User: How can a small helical binder cover the hydrophobic side chains at this site while accommodating the acidic and polar ones around them? The target is a nucleotidyltransferase, possibly just one domain of it.

Target sequence: MGTAGDDTDATAGEVYANPHNTPWHREIAEGNTVLRTQVGSGLHGVTVEGTDDRDEMGVCIEPPSCVIGLDRFEQYQYRTQPEGARSGAGDLDLTIYSLRKWARLAAAGNPTVLLLLFVPPEEIVEIDWPGRELQANADLFLSRDAGIRFTGYLDAQRDRMLGLRSRRTNRPELIEKYGLDTKFAYHAVRLGIQGVELLSTGRITLPMAEPSRTWLRDLRVGKVDKQTVLDTIGDLRDQLVTLTDAADLPRRPDQHRINDWLVSVYTRWWNSAAR

Starting binder: MSEAEREILEAAEQFRKKYPRYPMLGFLLLQLAGDDEEAMRVIAELARRYASSDEDPNELIVEVARFLRRKRRRR

Predicted complex (target, then binder):
């Protein structure tokens, strides 16, 4: 789950060269990171002892050659384990997006990248003034389109927890033991709670508050019966759909305001780096 | 536990009994109230109203969301 800002790592378990993990990508990302944070279960406060990896996400401001020029930099990806291998305890998964790419995904309502806007100082690994501006201007990226994306992500997780998607994503041992894949069930419920909060308040509380945190941990370890999980997901989905229609947010983000901010922050960063 | 927090939890238990298809409504209300005393008080009052009425529980979240967005705009 530390791969690029959608969970569609299509790697079939074989090790492949990662085109986003070259010395050039690392140099750009590490030299220009403006916000880098923990994400994943550690950020949400729902880790299960001995099983979780560390996931990190960041944003960098790529140089002019990558924006105005002909070079292509969208993201840097790094994993301590081989590409395609599952992450485990002691592993790090890191994705650092260009700010342009991050902003496009955030404006589209991507539930994963939007989390970066709300990460508390305790979970920030690295931050510079553009990262502080990004978090201070979270409203630029919020819209009712996020409701559509949260609902779709929730639906995908629900399908996966029931074994209805891809054999590659199935965990048959969990389905046999509990009647559902409790990790995907946890993600579906988490997305529902956070989507409702985002649409209602314009923010996501991280780590998650009690009693949600304890409930989600119990779910991850199989302590919540299947019917309760299904009813919970249905409830949250209904609330997401209702709020997508009724929330006091714009239908879509204002692209002109986003562009103005992006141009300003890139220009100021490039000018300060020329010093 | 504050009095408003207790009221939200009491309403949540009433919702669980009255609307078994809405098991997360109380958790959502607590999440949305956060540590904000004004929000807790308003959400507790709305929760009591919906727990004792025939109003559609889906509308409770909408009313809460409208209140929270108006509160944020006052900043």
């Amino acid at each position: 789950m530390g791969t690029a800002g959608d969970d569609t790592d299509a790697t079939a378990g074989e090790v492949y060269a990662n085109p986003h993990n070259t010395p050039w990508h690392r140099e750009i990302a590490e030299g220009n990171t403006v916000l880098r944070t923990q994400v994943g279960s550690g950020l949400h406060g729902v880790t299960v002892e001995g099983t979780d990896d560390r996931d990190e996400m960041g944003v960098c401001i790529e140089p002019p050659s990558c924006v105005i020029g002909l070079d292509r930099f969208e993201q840097y990806q790094y994993r301590t384990q081989p590409e395609g291998a599952r992450s485990g305890a002691g592993d790090l998964d890191l994705t650092i997006y260009s700010l342009r790419k991050w902003a496009r995904l955030a404006a589209a309502g991507n539930p994963t990248v939007l989390l970066l806007l709300f990460v508390p100082p305790e979970e920030i690994v690295e931050i510079d003034w553009p990262g502080r501006e990004l978090q201070a201007n979270a409203d630029l990226f919020l819209s009712r389109d996020a409701g559509i994306r949260f609902t779709g992500y929730l639906d995908a997780q629900r399908d996966r927890m029931l074994g209805l998607r891809s054999r590659r994503t199935n965990r048959p041992e969990l389905i046999e033991k509990y009647g559902l894949d409790t990790k995907f069930a946890y993600h579906a419920v988490r997305l529902g709670i956070q989507g409702v909060e985002l649409l209602s308040t314009g923010r996501i509380t991280l780590p998650m508050a009690e009693p949600s945190r304890t409930w989600l941990r119990d779910l991850r370890v199989g302590k919540v019966d299947k019917q309760t999980v299904l009813d919970t997901i249905g409830d949250l989905r209904d609330q997401l759909v209702t709020l997508t229609d009724a929330a006091d947010l714009p239908r879509r983000p204002d692209q002109h305001r986003i562009n103005d901010w992006l141009v300003s922050v890139y220009t100021r960063w490039w000018n300060s780096a020329a010093r | 536990m504050s009095e408003a927090e207790r009221e939200i939890l009491e309403a949540a238990e009433q919702f669980r009994k009255k609307y078994p298809r809405y098991p997360m409504l109380g958790f959502l209300l607590l999440q949305l109230a956060g540590d904000d005393e004004e929000a807790m008080r308003v959400i507790a009052e709305l929760a009591r109203r919906y727990a004792s009425s025939d109003e559609d529980p889906n509308e409770l979240i909408v009313e809460v969301a409208r209140f929270l967005r108006r509160k944020r705009r006052r900043r």

Expert: It has to exclude water from the nonpolar surface without stranding polar groups. Binder helices 2 and 4 face a mostly helical site, where target Ile193, Val196 and Trp215 lie near Glu197 and Asp235. All structures and changes in binding here are predicted, not measured. Each variant is built on the incumbent, the best design so far, and compared with it.

User: Is the Leu68Asp variant predicted to retain less affinity than the starting design?

Expert: Yes, it retains less, so the start remains the incumbent. On helix 4, Leu68 only grazes target Ser200 and Thr201. Aspartate sits closer against Thr201, but binder Leu32 and Arg69 lose contact with Ser200. Partly burying a carboxylate with no positive partner is probably costly.

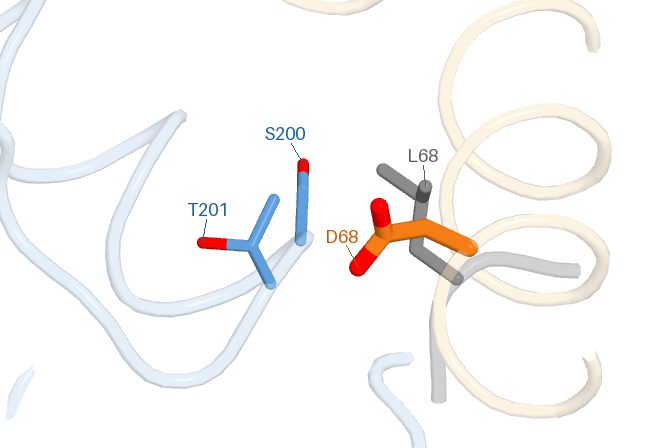
Leu68Asp near target Ser200 and Thr201, with the old side chain gray, the new one orange and target residues blue. The close-ups each come from a single predicted structure, whose polar contacts are dashed; some don't hold up in repeat predictions, and the text doesn't count them.

User: Does Pro23Ala strengthen predicted binding?

Expert: Yes, it does, and this becomes the incumbent. Early in helix 2, proline rests against target Asp231, Thr232 and Asp235, whereas alanine merely brushes Thr228 and Thr232. However, binder Arg21 gains a salt bridge to target Asp238 and a hydrogen bond to the Gly234 backbone. Removing the rigid ring may let the preceding loop settle better.

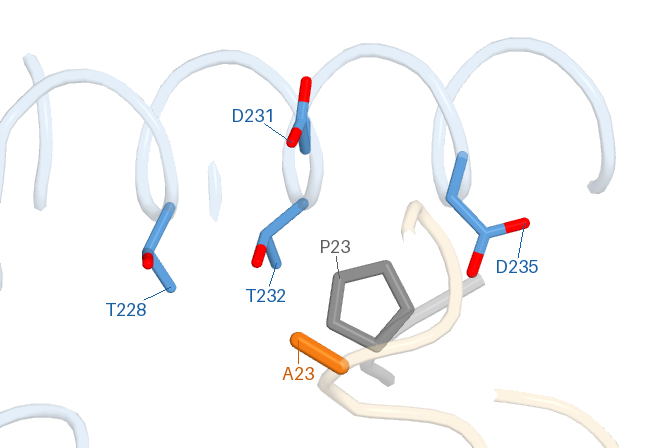
Pro23Ala with target Thr228, Asp231, Thr232 and Asp235.

User: Would Leu30Trp/Ile61Val/Val62Gln/Ala65Phe be a predicted gain or loss?

Expert: A large loss, and the incumbent stays. No reliable bound arrangement emerges, so there are no new contacts to interpret. In the incumbent, helix 4 sets Ile61 against target Val196, Gln239 and Leu243, Val62 against Ala246, and Ala65 against Ser200, while Leu30 skims Pro211. Phenylalanine might crowd the alanine's space, but no edit can be singled out.

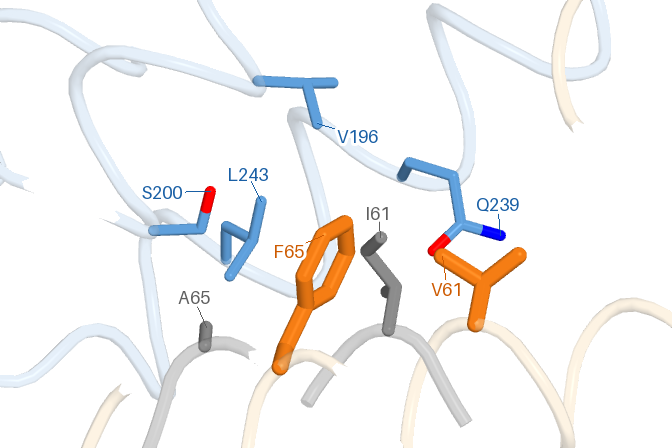
Ala65Phe and Ile61Val with target Val196, Ser200, Gln239 and Leu243.

User: Does the Arg21Trp/Leu32Asn/Ala65Gly/Leu68Met variant retain less computed affinity?

Expert: Yes, far less, so it is discarded. Trp21 gives up arginine's salt bridge and hydrogen bond. Asn32 trades leucine's packing against target Glu197 and Ser200 for a hydrogen bond to Ser200 and contact with Thr201, which Met68 also meets. Gly65 hardly reaches Ser200 and may destabilize helix 4. Several of these could contribute.

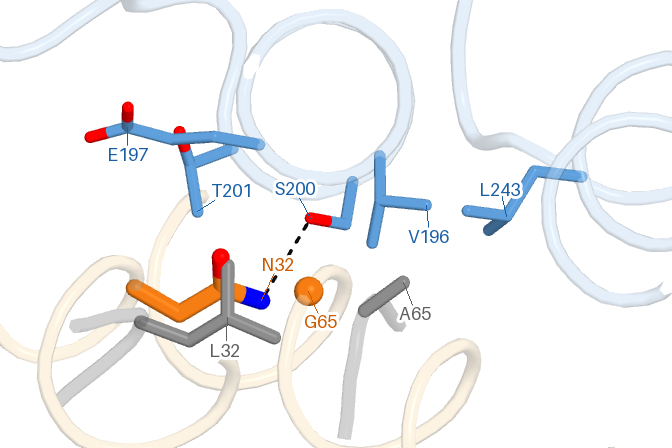
Leu32Asn and Ala65Gly near target Glu197, Ser200 and Thr201.

User: Does Tyr22His/Val62Tyr strengthen modelled binding?

Expert: No, binding gets weaker, and neither edit is kept. In the loop, histidine preserves tyrosine's contact with target Asp235 and adds a hydrogen bond. Tyr62 meets target Ala246, as valine does. Binder Arg69 loses its bond to the target's Thr201 backbone, but the contacts offer no clear explanation.

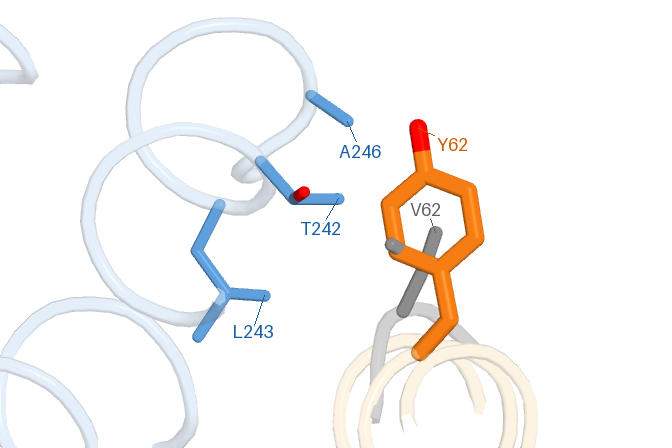
Val62Tyr with target Thr242, Leu243 and Ala246.

User: Would Arg21Tyr be a gain or a loss in the predictions?

Expert: A loss, so arginine stays. Tyrosine leans on target Asp231 but forfeits the Asp238 salt bridge and the bond to the Gly234 backbone. This single edit suggests that a long, positive side chain suits this acidic stretch better than a neutral ring.

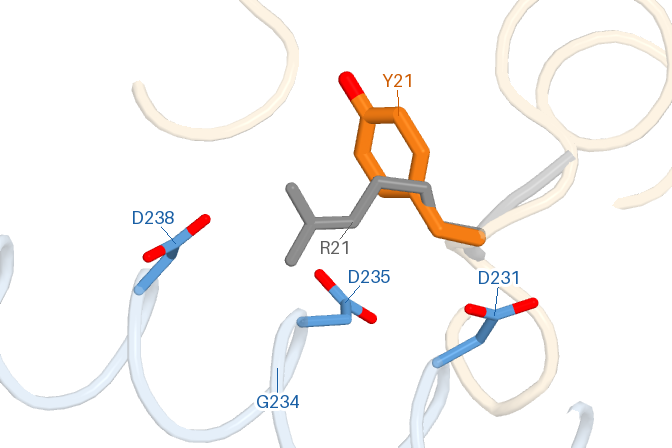
Arg21Tyr with target Asp231, Gly234, Asp235 and Asp238.

User: Is the Gln31Glu variant expected to retain less affinity?

Expert: Yes, it retains less and is dropped. On helix 2, Gln31 hydrogen-bonds to target Glu197. Glutamate bonds to the target's Ala209 backbone instead, but places a negative charge near Glu197. The two side chains are nearly the same shape, so repulsion is the likely cause.

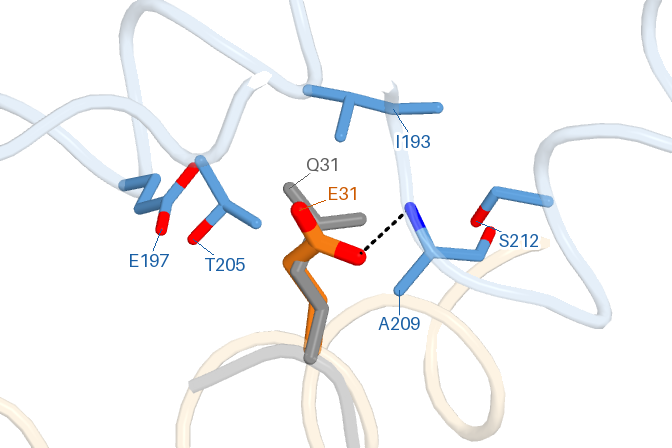
Gln31Glu near target Glu197, Ala209 and Ser212.

User: Does Phe27Glu strengthen predicted binding?

Expert: No, binding stays about the same, and the incumbent keeps Phe27. This helix 2 ring lies against target Pro211 and Trp215, while glutamate holds only Pro211. New contacts from binder Leu30 to target Pro211 and from Leu32 to target Val196 may compensate. The ring appears dispensable here.

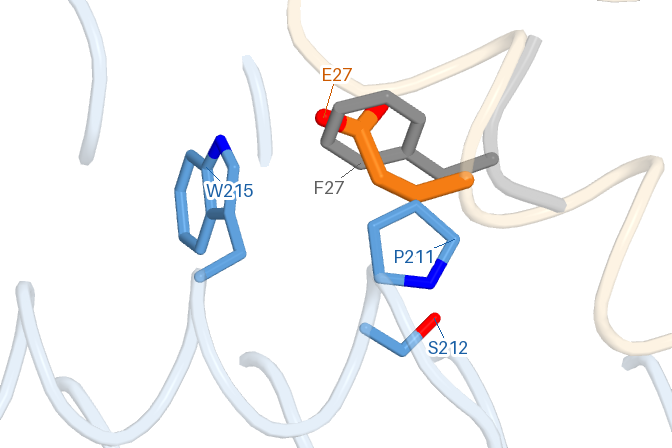
Phe27Glu with target Pro211, Ser212 and Trp215.

User: Would Met24Phe be a computed gain or loss?

Expert: A gain, giving a new incumbent. From helix 2, methionine contacts target Ile193, Trp215 and Thr232. Phenylalanine keeps these and adds Ser212, while binder Leu28, Leu30 and Gln31 pick up contacts with target Leu236, Pro211 and Ile193, respectively. A broad, rigid ring probably fills this largely hydrophobic patch better than a flexible chain.

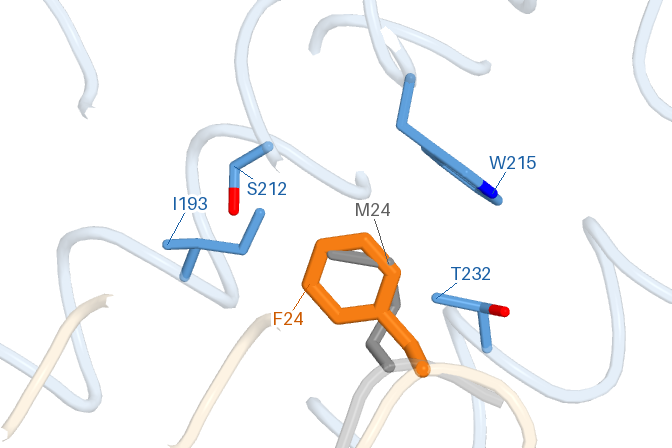
Met24Phe with target Ile193, Ser212, Trp215 and Thr232.

User: Does the Gln31Ser/Arg69Met variant retain less predicted affinity?

Expert: No, it holds more, and both edits carry forward. Ser31 gives up glutamine's bonds to target Glu197 and Ala209 and bonds to Ser212, through both side chain and backbone. On helix 4, Met69 loses arginine's bonds to the target's Thr201 and Asp248 backbones, but nestles against Thr201, Gly202 and Leu249 and forms a backbone hydrogen bond with Ser200. Binder Arg73 takes over bonding to the Asp248 backbone. Either edit could be responsible.

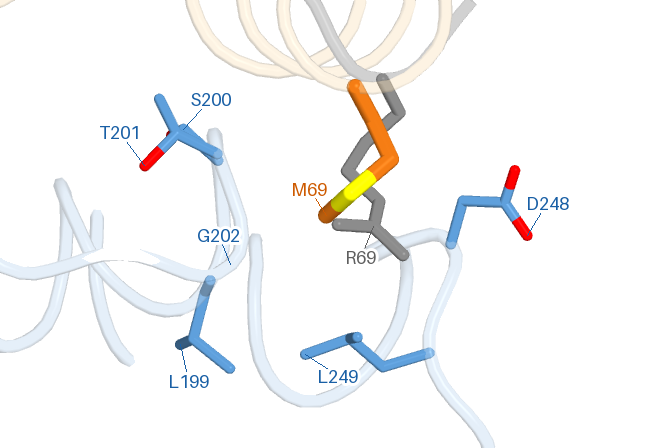
Arg69Met near target Ser200, Thr201, Gly202, Asp248 and Leu249.

User: Does Arg21Lys/Tyr22Met/Phe27Leu/Leu32Asn strengthen modelled binding?

Expert: No, binding gets much weaker, and the incumbent stands. Lys21, though positive, reproduces neither of arginine's interactions, and Met22 loosens the contact with target Asp235. Leu27 still meets target Pro211 and Trp215, but Asn32 loses leucine's firm contact with Glu197. The loop and position 32 are plausible culprits, though neither is isolated.

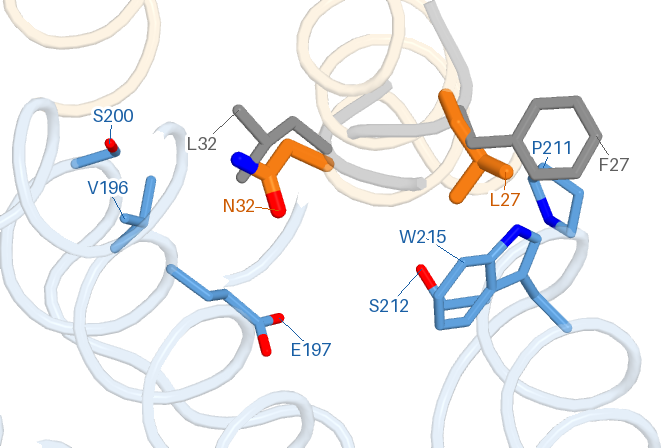
Phe27Leu and Leu32Asn near target Glu197, Ser200, Pro211 and Trp215.

User: Would Leu9Ile/Lys17Arg/Asn58Leu/Arg72Ala be a predicted gain or loss?

Expert: A gain, and all four enter the incumbent. Positions 9 and 17, on helix 1, make no lasting target contact before or after. On helix 4, Leu58 settles against target Asp238 and Gln239, which asparagine only grazes. Ala72 sacrifices a salt bridge to target Asp139 and a bond to the Thr201 backbone, but removes a positive charge near target Arg203. Binder Tyr22 also gains a hydrogen bond to Asp238. The credit cannot be divided.

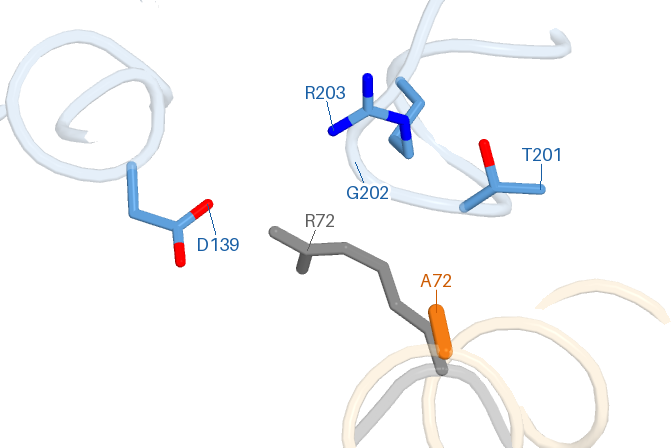
Arg72Ala with target Asp139, Thr201, Gly202 and Arg203.

User: Is the Phe24Met/Leu58Asp variant expected to retain less affinity?

Expert: Yes, far less, so it is set aside. Met24 keeps target Trp215 and Thr232 but loses Ile193, Asp235 and Leu236. Asp58 leaves target Asp238 and Gln239, possibly repelled by the former. Binder Tyr22 and Leu25 lose hydrogen bonds too. The result fits the earlier preference for Phe24, although the aspartate may share the blame.

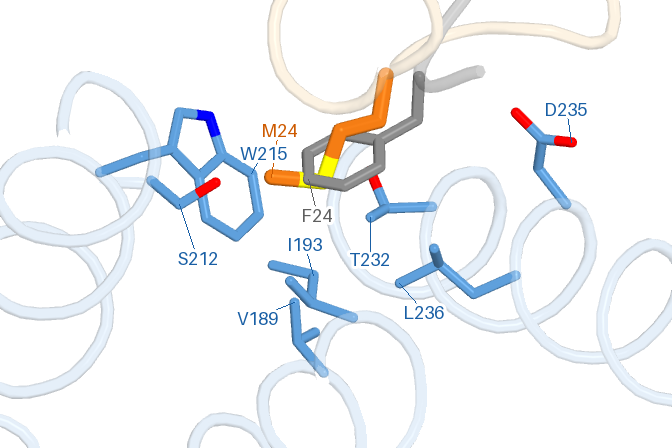
Phe24Met near target Ile193, Trp215, Thr232, Asp235 and Leu236.

User: Does Arg21Ala/Phe24Tyr/Leu32Pro/Val62Phe strengthen computed binding?

Expert: No, it weakens greatly, and the incumbent is unchanged. No dependable complex emerges, so explanations are conjecture. Ala21 cannot form the salt bridge to target Asp238, Tyr24 could bury a hydroxyl, Pro32 could distort helix 2, and Phe62 could crowd target Ala246.

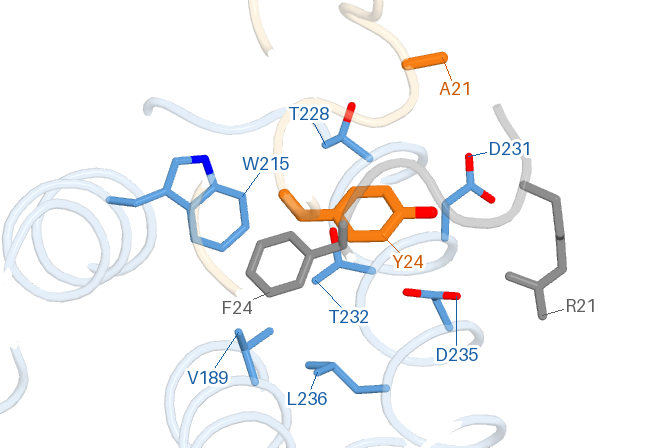
Phe24Tyr and Arg21Ala near target Trp215, Thr232, Asp235 and Leu236.

User: Would Leu58Thr be a predicted gain or loss?

Expert: Neither one, so leucine stays. Threonine only skims target Thr242, giving up Asp238 and Gln239, and binder Tyr22 and Ala23 lose their hydrogen bonds to target Asp238 and Asp235. The contacts don't explain why this costs so little, but leucine appears not to be essential.

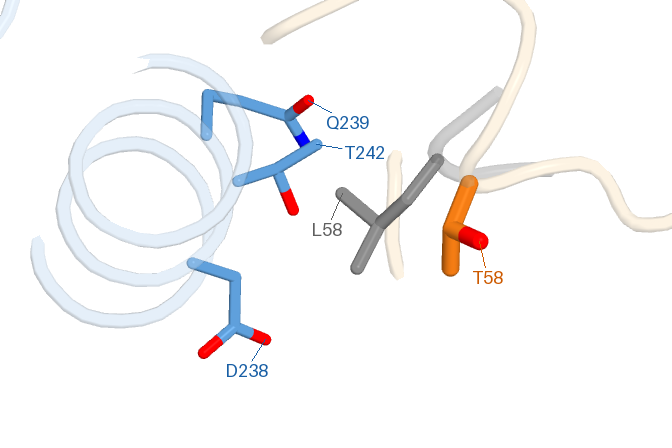
Leu58Thr with target Asp238, Gln239 and Thr242.

User: Which design is best overall?

Expert: The one carrying Leu9Ile/Lys17Arg/Pro23Ala/Met24Phe/Gln31Ser/Asn58Leu/Arg69Met/Arg72Ala. It is predicted to bind far better than the start, with a confidently modelled interface.

Final binder: MSEAEREIIEAAEQFRRKYPRYAFLGFLLLSLAGDDEEAMRVIAELARRYASSDEDPLELIVEVARFLMRKARRR

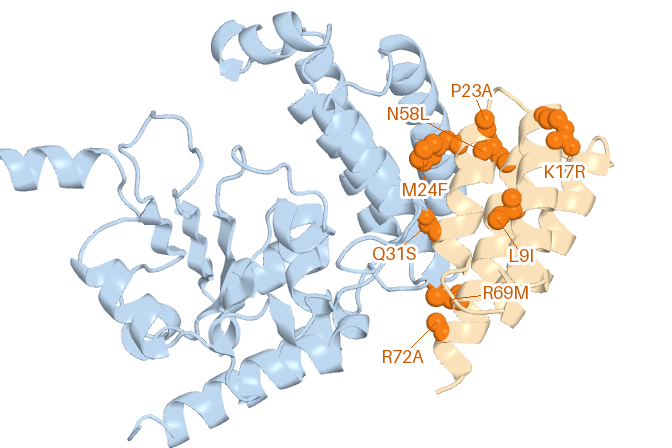
The final complex, with the target pale blue, the binder pale orange and side chains that differ from the start as orange spheres.

User: What does this target want from a binder?

Expert: The predictions favor phenylalanine at binder position 24, against target Ile193, Trp215 and Leu236, with Leu28 and Ile61 covering neighboring hydrophobic surface. Along the acidic edge they favor Arg21 paired with target Asp238, and alanine over proline at 23, where the backbone of residues 23 to 25 bonds to target Asp235. Small, polar Ser31 and nonpolar Met69 are favored as a pair, while Arg73 supplies a salt bridge to target Asp248. Positions 27 and 58 each tolerate a polar replacement.

The predictions disfavor negative charge at 31 or 68, and tyrosine in place of Arg21. Replacing Leu32, Val62 or Ala65 also looks risky, although that evidence comes only from combined edits.